# A nanobody interface with a Bacteroidia AhpC/TSA domain protein

The target is an alkyl hydroperoxide reductase subunit C/thiol specific antioxidant domain-containing protein from Bacteroidia.

Target sequence: MRTLFLILFLLITFAGSAQKPAETIPEFTFYKLDNTPFTNKNLPAGKQLFFVFFDVSCDHCHHTIKALSTHINEFEGISIYLITMDKKELLNRFFNEYGKNLVTKRNVLILQDLKNLFIKQFGPRKYPSVFLYSSSKKLIRYSDEDEHLEKFLKIVNGTDN

Starting nanobody, numbered sequentially along the chain: QVQLVESGGGLVQAGGSLRLSCAASGSIYKLFFIGWYRQAPGKQRDFLAVIDINGDTKYADSVKGRFTISRDNAKNTAYLQMNSLKVEDTAVYYCAAGGFTPDDADYWGQGTQVTVSS

The two are predicted to dock like this:
């Protein structure tokens, strides 16, 4: 694997290896829609932490946000962070269309990645990417495929497979 | 879906300059990495330069100091400024982008010919 990685690095430019989802929550600074920072110190204690990385023009992201909105009351026990690199002016239309039930929930926060660091910090592989972290900030489950929130709901509600 | 179209190639004398453009059909600012490659006849495709969304760049040693990559998200365009061109720079030049790593480029342009005459 290292030899293949070195060969790949000589043929391809940056990074050269597939990103791996962060096993612990990395140090981050994201921004609330009022431009105030939100950092690791702002994360609540004692709760599971659910990060959703999305893009407003991504069809799979539309489906994931709509599914989360439909089932949001089943996620009340955790903190949910919806992370995007998109500009604020696109977000109102997006959430009015796909996430009507999300923007008023106290356990849901929309955060902008204004410094474009989420990809390098958390290691998502594509849009959308969903990360569930434990209350000790260790990764429980990552998904970047079609969104099967049912597996996350089972974990969040304490129901095993 | 993103389509990438290169332009600005042509014939140039050694020591001259060309500016290549890569127009994207979607918003280019959503492509985390954008890169330029070239392929001379009978040779493998070579990396030239890459730029991330934050403007951080990396260059192949063979072009460092002569080529400059940039991106303009407002115009949905990326650029390769090529100065001090040499005959060995003769190749088809490709823009590539997509994915969350440079080695996972999902989109490639059709290429534009650059010919450097002595």
């Amino acid at each position: 694997m290292r030899t293949l990685f070195l060969i790949l690095f000589l043929l391809i430019t940056f990074a050269g290896s597939a990103q791996k989802p962060a096993e612990t929550i990395p140090e981050f600074t994201f921004y609330k829609l009022d431009n105030t920072p939100f950092t690791n110190k702002n994360l609540p204690a004692g709760k599971q932490l659910f990060f959703v990385f999305f893009d407003v023009s991504c069809d799979h992201c539309h489906h994931t946000i709509k599914a989360l909105s439909t089932h949001i009351n089943e996620f009340e026990g955790i903190s949910i962070y919806l992370i995007t690199m998109d500009k604020k002016e696109l977000l109102n239309r997006f959430f009015n269309e796909y996430g009507k039930n999300l923007v008023t929930k106290r356990n849901v926060l929309i955060l902008q990645d204004l410094k474009n660091l989420f990809i390098k910090q958390f290691g998502p592989r594509k849009y959308p990417s969903v990360f569930l972290y434990s209350s000790s900030k260790k990764l429980i489950r990552y998904s970047d495929e079609d969104e099967h929130l049912e597996k996350f709901l089972k974990i969040v509600n304490g129901t095993d497979n | 879906q993103v389509q990438l179209v290169e332009s600005g190639g042509g014939l140039v004398q050694a020591g001259g300059s060309l500016r290549l453009s890569c127009a994207a059909s979607g918003s280019i600012y959503k492509l985390f990495f954008i890169g330029w490659y070239r392929q001379a006849p009978g040779k493998q495709r070579d990396f030239l330069a890459v730029i991330d969304i934050n403007g951080d760049t990396k260059y192949a040693d063979s072009v460092k100091g002569r080529f400059t990559i940039s991106r303009d998200n407002a115009k949905n365009t990326a650029y390769l400024q090529m100065n001090s061109l040499k005959v060995e720079d003769t190749a088809v030049y490709y823009c590539a982008a997509g994915g969350f790593t440079p080695d996972d480029a999902d989109y490639w342009g059709q290429g534009t010919q650059v010919t450097v005459s002595s």

All structures and effects on binding described here are computed estimates, and none has been tested by experiment.

## The CDR1 and CDR3 loops

Substituting isoleucine 28 to threonine and threonine 101 to serine is predicted to make the binder stick more tightly. In CDR1, Ile28 has no stable partner, whereas the hydroxyl-bearing Thr28 hydrogen-bonds to the target's Ser57. In CDR3, the smaller Ser101 only grazes the target's Gln19, against which Thr101 packs. The new bond may explain the gain, although the pose also shifts. This mutant becomes the parent sequence.

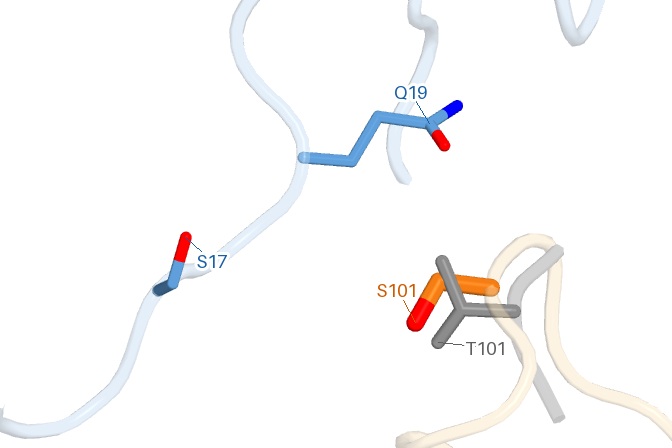
Threonine 101 to serine near the target's Ser17 and Gln19, with the old side chain gray, the new one orange and target residues blue. Each close-up shows one of several predicted models, with close polar atoms joined by dashes; the text follows the consensus of the predictions, so the two can differ.

With tyrosine 29 to serine, glycine 99 to leucine and proline 102 to arginine, the binder's predicted hold is weaker. Ser29 loses the tyrosine's light contact with the target's Asp55, Ser57 and Cys58, and the binder's Thr28 loses its hydrogen bond. Leu99 only brushes the target's Ile119, and neither residue at 102 finds a steady partner. The loosened CDR1 is a plausible cause, and the parent sequence is retained.

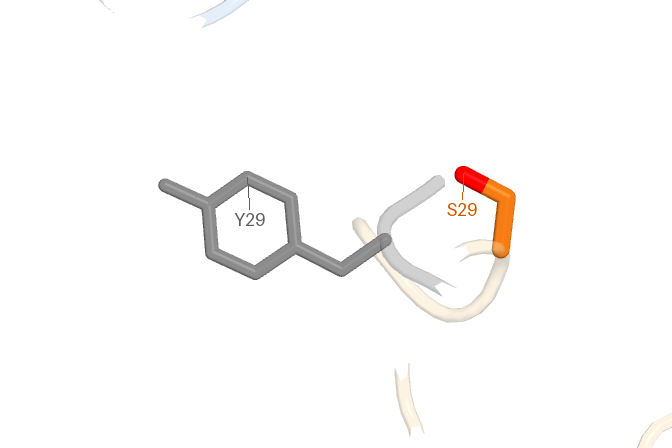
Tyrosine 29 to serine, with the old binder laid onto the new pose and no target residue close enough to draw.

Combining leucine 31 to isoleucine, glycine 99 to leucine and phenylalanine 100 to valine gives a probable improvement in modelled binding. Val100 gives up the ring's contact with the target's Phe53 but still packs against Ile119 and the stretch from Pro124 to Tyr127, a surface offering nonpolar contact. Leu99 grazes the target's Ile119 and Tyr127, while position 31 remains unengaged.

As the pose shifts, the binder's Lys30 gains a hydrogen bond to the target's Asn116, and its Ser101 and Pro102 settle against the target's Arg125 and Gln19, respectively. A compact valine may let its neighbors approach, but no single substitution can be credited. All three are carried forward.

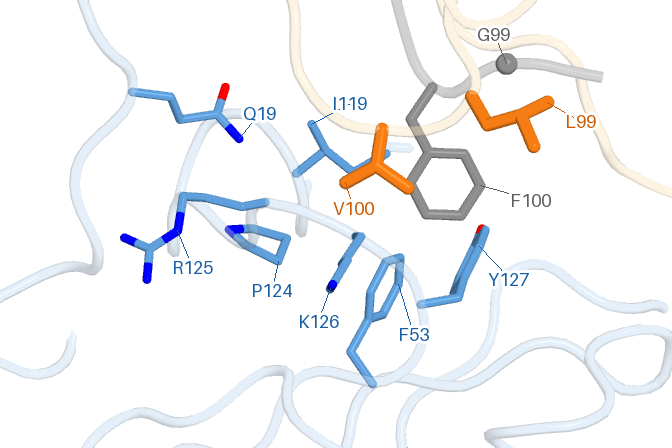
Phenylalanine 100 to valine and glycine 99 to leucine, with target residues including Phe53, Ile119 and Pro124 to Tyr127.

For the mutant with tyrosine 29 to arginine, leucine 99 to threonine and aspartate 104 to glycine, the computed effect is inconsequential. Positively charged Arg29 trades packing on the target's Asp55, Cys58 and Tyr127 for salt bridges to Asp55 and Asp86 and a hydrogen bond to Ser57. The binder's Thr28 and Lys30, however, lose their hydrogen bonds, which may cancel the benefit. Thr99 keeps the leucine's light contacts, and Gly104 loses a marginal one with the target's Leu11. The parent sequence stays.

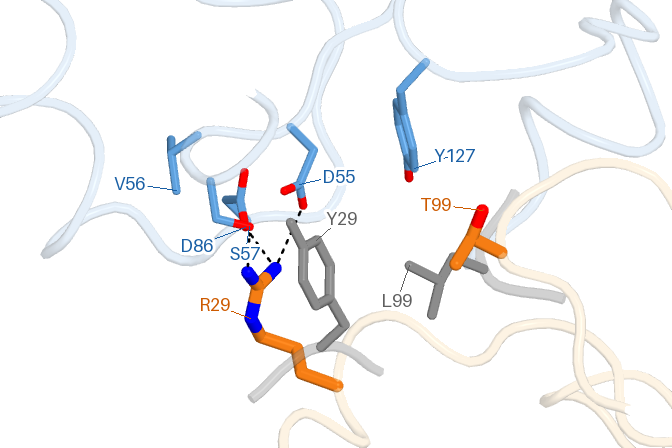
Tyrosine 29 to arginine and leucine 99 to threonine, with the old binder laid onto the new pose, near the target's Asp55, Ser57, Asp86 and Tyr127.

Once the substitution of lysine 30 to threonine is in the sequence, predicted affinity is far lower. Lys30 packs against the target's Met85 and hydrogen-bonds to its backbone and to Asn116, whereas the mutant has no reliable pose. Threonine presumably lacks the reach and charged tip needed here. Because this substitution is made alone, it shows directly that the modelled complex depends on Lys30, which is kept.

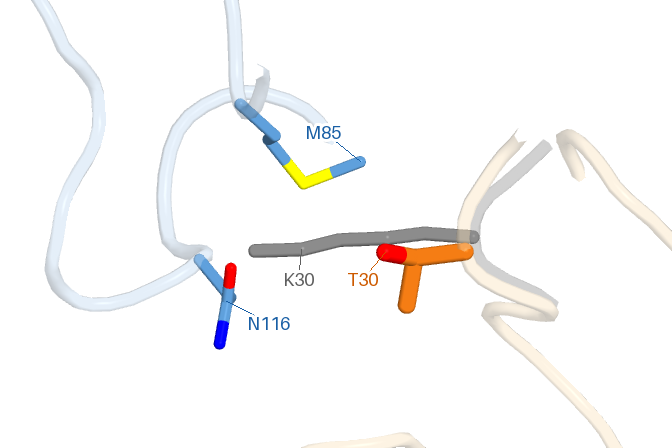
Lysine 30 to threonine, laid onto the earlier pose beside the target's Met85 and Asn116.

Together, threonine 28 to isoleucine, lysine 30 to valine and valine 100 to phenylalanine are predicted to reduce affinity. The binder docks differently: Ile28 leaves the target's Ser57, Val30 moves to its Asn92, Asn96, Lys100 and Val103, and Phe100 lies against its Glu89. Removing the polar CDR1 side chains may release the binder from its original site, and the new contacts apparently do not compensate. The mutant is discarded.

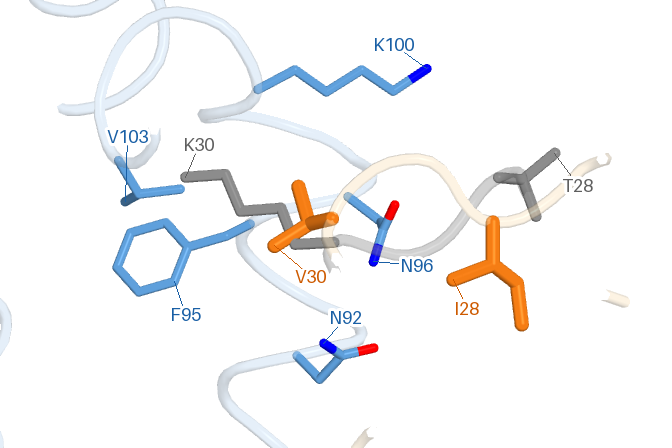
Lysine 30 to valine and threonine 28 to isoleucine, with the old binder laid onto the new pose, near the target's Asn92, Phe95, Asn96, Lys100 and Val103.

## CDR2 and the surface around the target's Asn116 and Lys120

Substituting threonine 28 to isoleucine, aspartate 52 to alanine and valine 100 to leucine makes the binder stick far less tightly in the model. No credible pose emerges. Alanine cannot form the salt bridge from Asp52 to the target's Lys120, isoleucine lacks the hydroxyl that bonds to its Ser57, and leucine changes the shape presented to its Pro124 to Tyr127 stretch. Any of these could contribute, and none is kept.

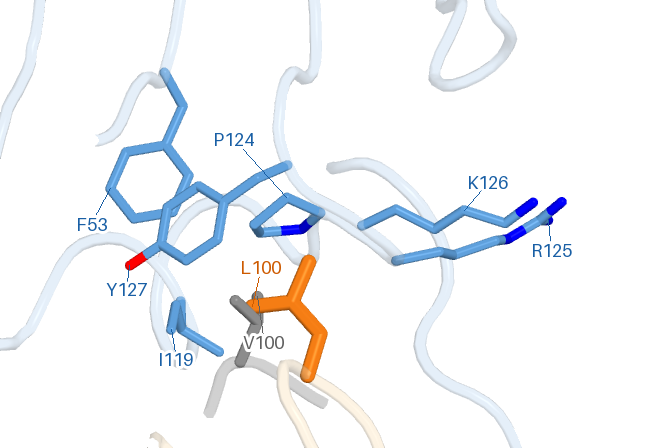
Valine 100 to leucine, with the target's Phe53, Ile119 and Pro124 to Tyr127.

In the mutant with phenylalanine 32 to tryptophan, valine 50 to leucine and asparagine 54 to histidine, the predicted hold is far weaker. In the parent sequence, Phe32 packs among the target's Met85, Asn116, Ile119 and Lys120, Val50 rests on its Phe14, and Asn54 hydrogen-bonds to the backbone of its Lys115 and Asn116. Each replacement is larger, so crowding is possible, but without a dependable pose this remains conjecture. The parent sequence stands.

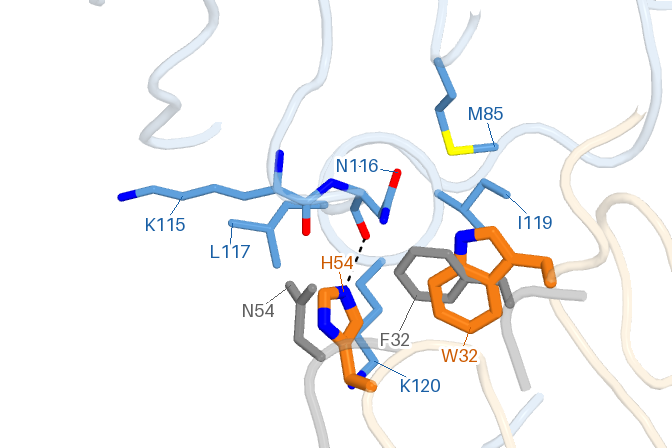
Phenylalanine 32 to tryptophan and asparagine 54 to histidine, near target residues including Met85, Lys115, Asn116, Ile119 and Lys120.

## Loop contacts with the target's Gln19 and Asp55

On its own, proline 102 to arginine is a probable improvement in computed binding. Pro102 packs against the target's Gln19, while Arg102 hydrogen-bonds to it through the backbone. The pose shifts, and the binder's Ser101 leaves the target's Arg125. Proline has no backbone amide hydrogen and restricts loop shape, so its removal may matter more than the added charge. The result also suggests that Arg102 is not the main liability in the earlier Ser29 mutant, although the background differs. Arg102 enters the parent sequence.

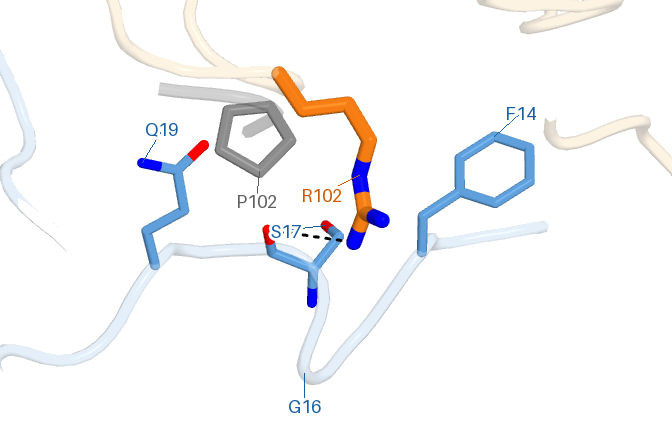
Proline 102 to arginine, with the target's Phe14, Gly16, Ser17 and Gln19.

For tyrosine 29 to alanine with isoleucine 53 to asparagine, the predicted effect is strongly detrimental. Tyr29 covers the target's Asp55, Ser57, Cys58 and Tyr127, but Ala29 ends up against its Asn116 in a different pose. Polar Asn53 loses the packing that Ile53 makes on that same target asparagine. Stripping contact surface from CDR1 and CDR2 at once probably unseats the binder, and neither substitution is kept.

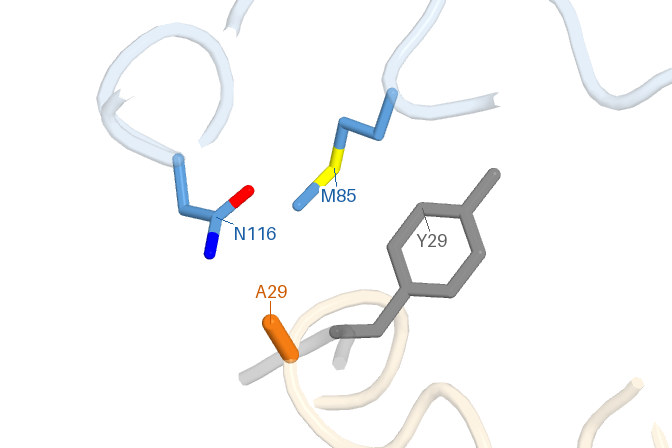
Tyrosine 29 to alanine, with the old binder laid onto the new pose, near the target's Met85 and Asn116.

Once threonine 28 to isoleucine, tyrosine 29 to tryptophan and phenylalanine 32 to glutamine are introduced, expected affinity is far lower. Ile28 and Trp29 make no steady contacts, and of the phenylalanine's partners Gln32 retains only the target's Ile119. The pose shifts, and the binder's Lys30 and Asn54 lose hydrogen bonds. New packing by its Tyr37, Val50 and Arg102 on the target's Ile12 or Phe14 seems a poor exchange for the CDR1 network. The parent sequence is unchanged.

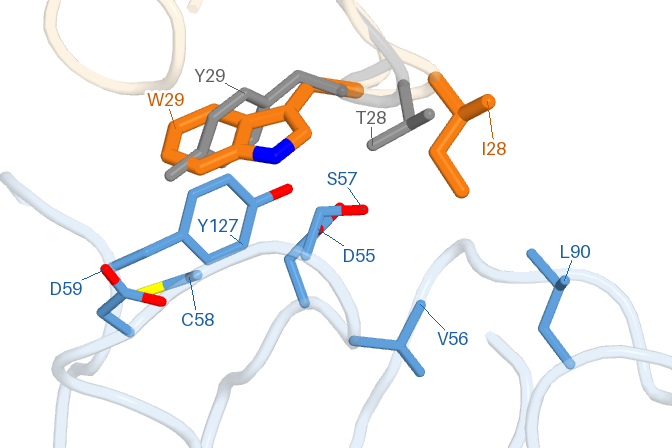
Tyrosine 29 to tryptophan and threonine 28 to isoleucine, near the target's Asp55 to Asp59, Leu90 and Tyr127.

The combination of threonine 28 to serine, tyrosine 29 to threonine and arginine 102 to glutamine is predicted to enhance affinity. Ser28 only brushes the target's Ser57, but Thr29 gains a hydrogen bond to its Asp55 while still packing on Asp55 and Tyr127. Threonine offers both a hydroxyl and a methyl group, which may explain why it fits where serine, in another background, does not.

Gln102 preserves the backbone bond to the target's Gln19, so that contact needs no positive charge. The binder's Ser101 returns to the target's Arg125, and its Lys30 loses packing on the target's Met85 but keeps the hydrogen bond. The three substitutions are adopted together.

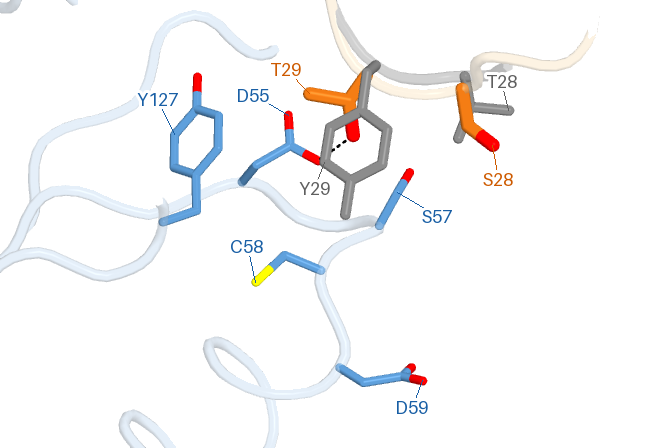
Tyrosine 29 to threonine and threonine 28 to serine, with the target's Asp55, Ser57, Cys58, Asp59 and Tyr127.

## The CDR3 tip and the CDR2 contacts

Substituting isoleucine 53 to valine and valine 100 to tyrosine is expected to make the binder stick far less tightly. The mutant cannot be placed with confidence. Val53 offers less surface to the target's Asn116, and Tyr100 brings a large, polar-tipped ring to the spot where valine packs on the target's Ile119 and Pro124 to Tyr127. Size alone is an incomplete explanation, since the starting design accommodates phenylalanine there. Both substitutions are dropped.

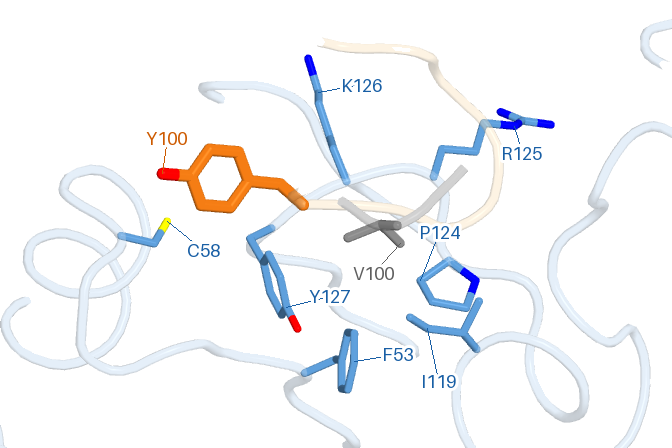
Valine 100 to tyrosine, laid onto the earlier pose, near the target's Phe53, Cys58, Ile119 and Pro124 to Tyr127.

With valine 100 to isoleucine, glutamine 102 to leucine and aspartate 103 to tyrosine, the modelled hold is weaker. Ile100 keeps the valine's packing and adds the target's Phe53, but all three positions lose their hydrogen bonds to its Gln19. Tyr103 leaves the target's Ala18 and merely grazes Leu11 and Ala15. The binder's Phe33 and Ser101 also lose packing, although its Lys30 regains some. Extra hydrophobic surface apparently cannot replace the polar network, so the parent sequence is retained.

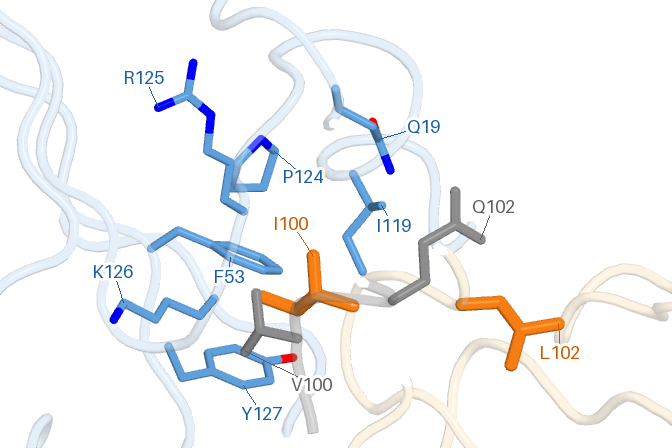
Valine 100 to isoleucine and glutamine 102 to leucine, with the target's Gln19, Phe53, Ile119 and Pro124 to Tyr127.

Combining lysine 30 to methionine, lysine 58 to serine and valine 100 to histidine gives a probable large impairment in computed binding. No trustworthy pose is found. Methionine is long but cannot donate the hydrogen bond that Lys30 makes to the backbone of the target's Met85. Serine is probably too short to reach the target's Ser17 as Lys58 does, and histidine puts a polar ring at a packing position. Their separate effects are unresolved, and none is adopted.

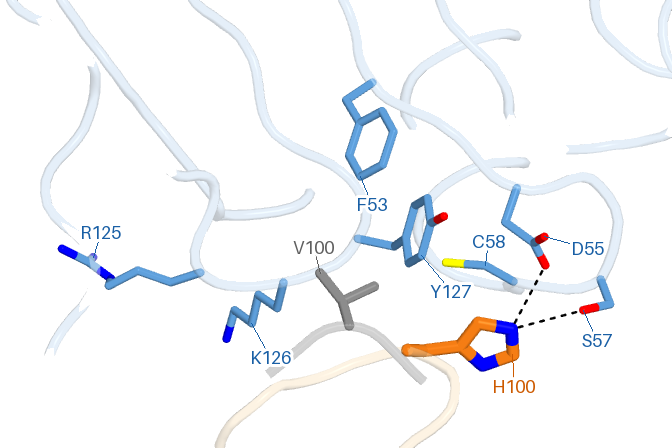
Valine 100 to histidine, near target residues including Phe53, Asp55, Arg125, Lys126 and Tyr127.

For asparagine 54 to isoleucine with aspartate 103 to glutamate, the predicted effect is strongly detrimental. Lacking an amide side chain, Ile54 loses the hydrogen bonds to the target's Lys115 and Asn116 and only brushes the latter. Glu103 keeps the aspartate's charge but loses its contacts with the target's Ala18 and Gln19 as the pose shifts. Precise polar geometry may matter at either position, and the parent sequence stays.

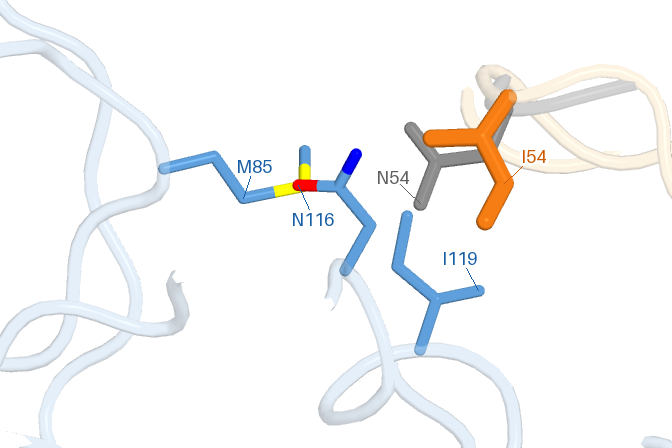
Asparagine 54 to isoleucine, with the old binder laid onto the new pose, near the target's Met85, Asn116 and Ile119.

## What the target favors

The best design differs from the start by Ser28, Thr29, Ile31, Leu99, Val100, Ser101 and Gln102. It is predicted to bind far better, with a confidently modelled interface.

Final sequence: QVQLVESGGGLVQAGGSLRLSCAASGSSTKIFFIGWYRQAPGKQRDFLAVIDINGDTKYADSVKGRFTISRDNAKNTAYLQMNSLKVEDTAVYYCAAGLVSQDDADYWGQGTQVTVSS

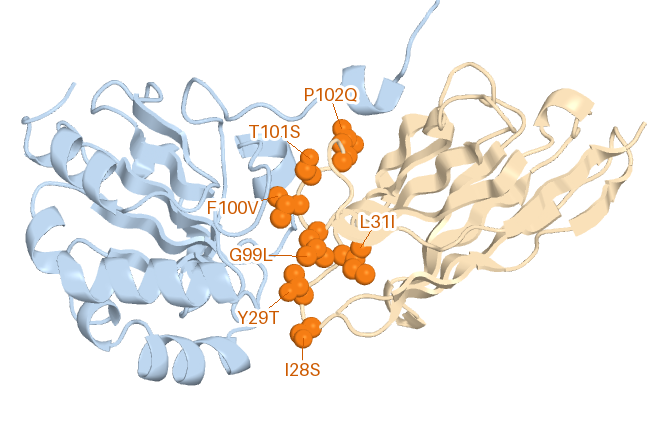
The final complex, with the target pale blue, the binder pale orange and side chains that differ from the start as orange spheres.

The predictions favor a hydrophobic center surrounded by well-placed polar groups. At the center, a compact Val100 packs on the target's Ile119 and Pro124 to Tyr127, and the aromatic Phe32 and Phe33 also meet Ile119. CDR1 does best with small hydroxyl-bearing residues at 28 and 29, with Thr29 bonding to the target's Asp55, and with Lys30 reaching the backbone of its Met85.

In CDR2, the favored arrangement has acidic Asp52 and Asp56 facing the target's Lys120, nonpolar Ile53 against its Asn116, the Asn54 amide bonding to its Lys115 and Asn116, and Lys58 reaching its Ser17. In CDR3, Ser101 rests on the target's Arg125, while the backbones of Val100 and Gln102, together with Asp103, hydrogen-bond to its Gln19.

The single substitutions argue most clearly against replacing Lys30 and against proline at 102. Less certainly, because the evidence comes from combined substitutions, the predictions disfavor larger residues at 100, replacement of Phe32 or Ile53, and nonpolar side chains in place of Asp52, Asn54 or the polar residues facing the target's Gln19.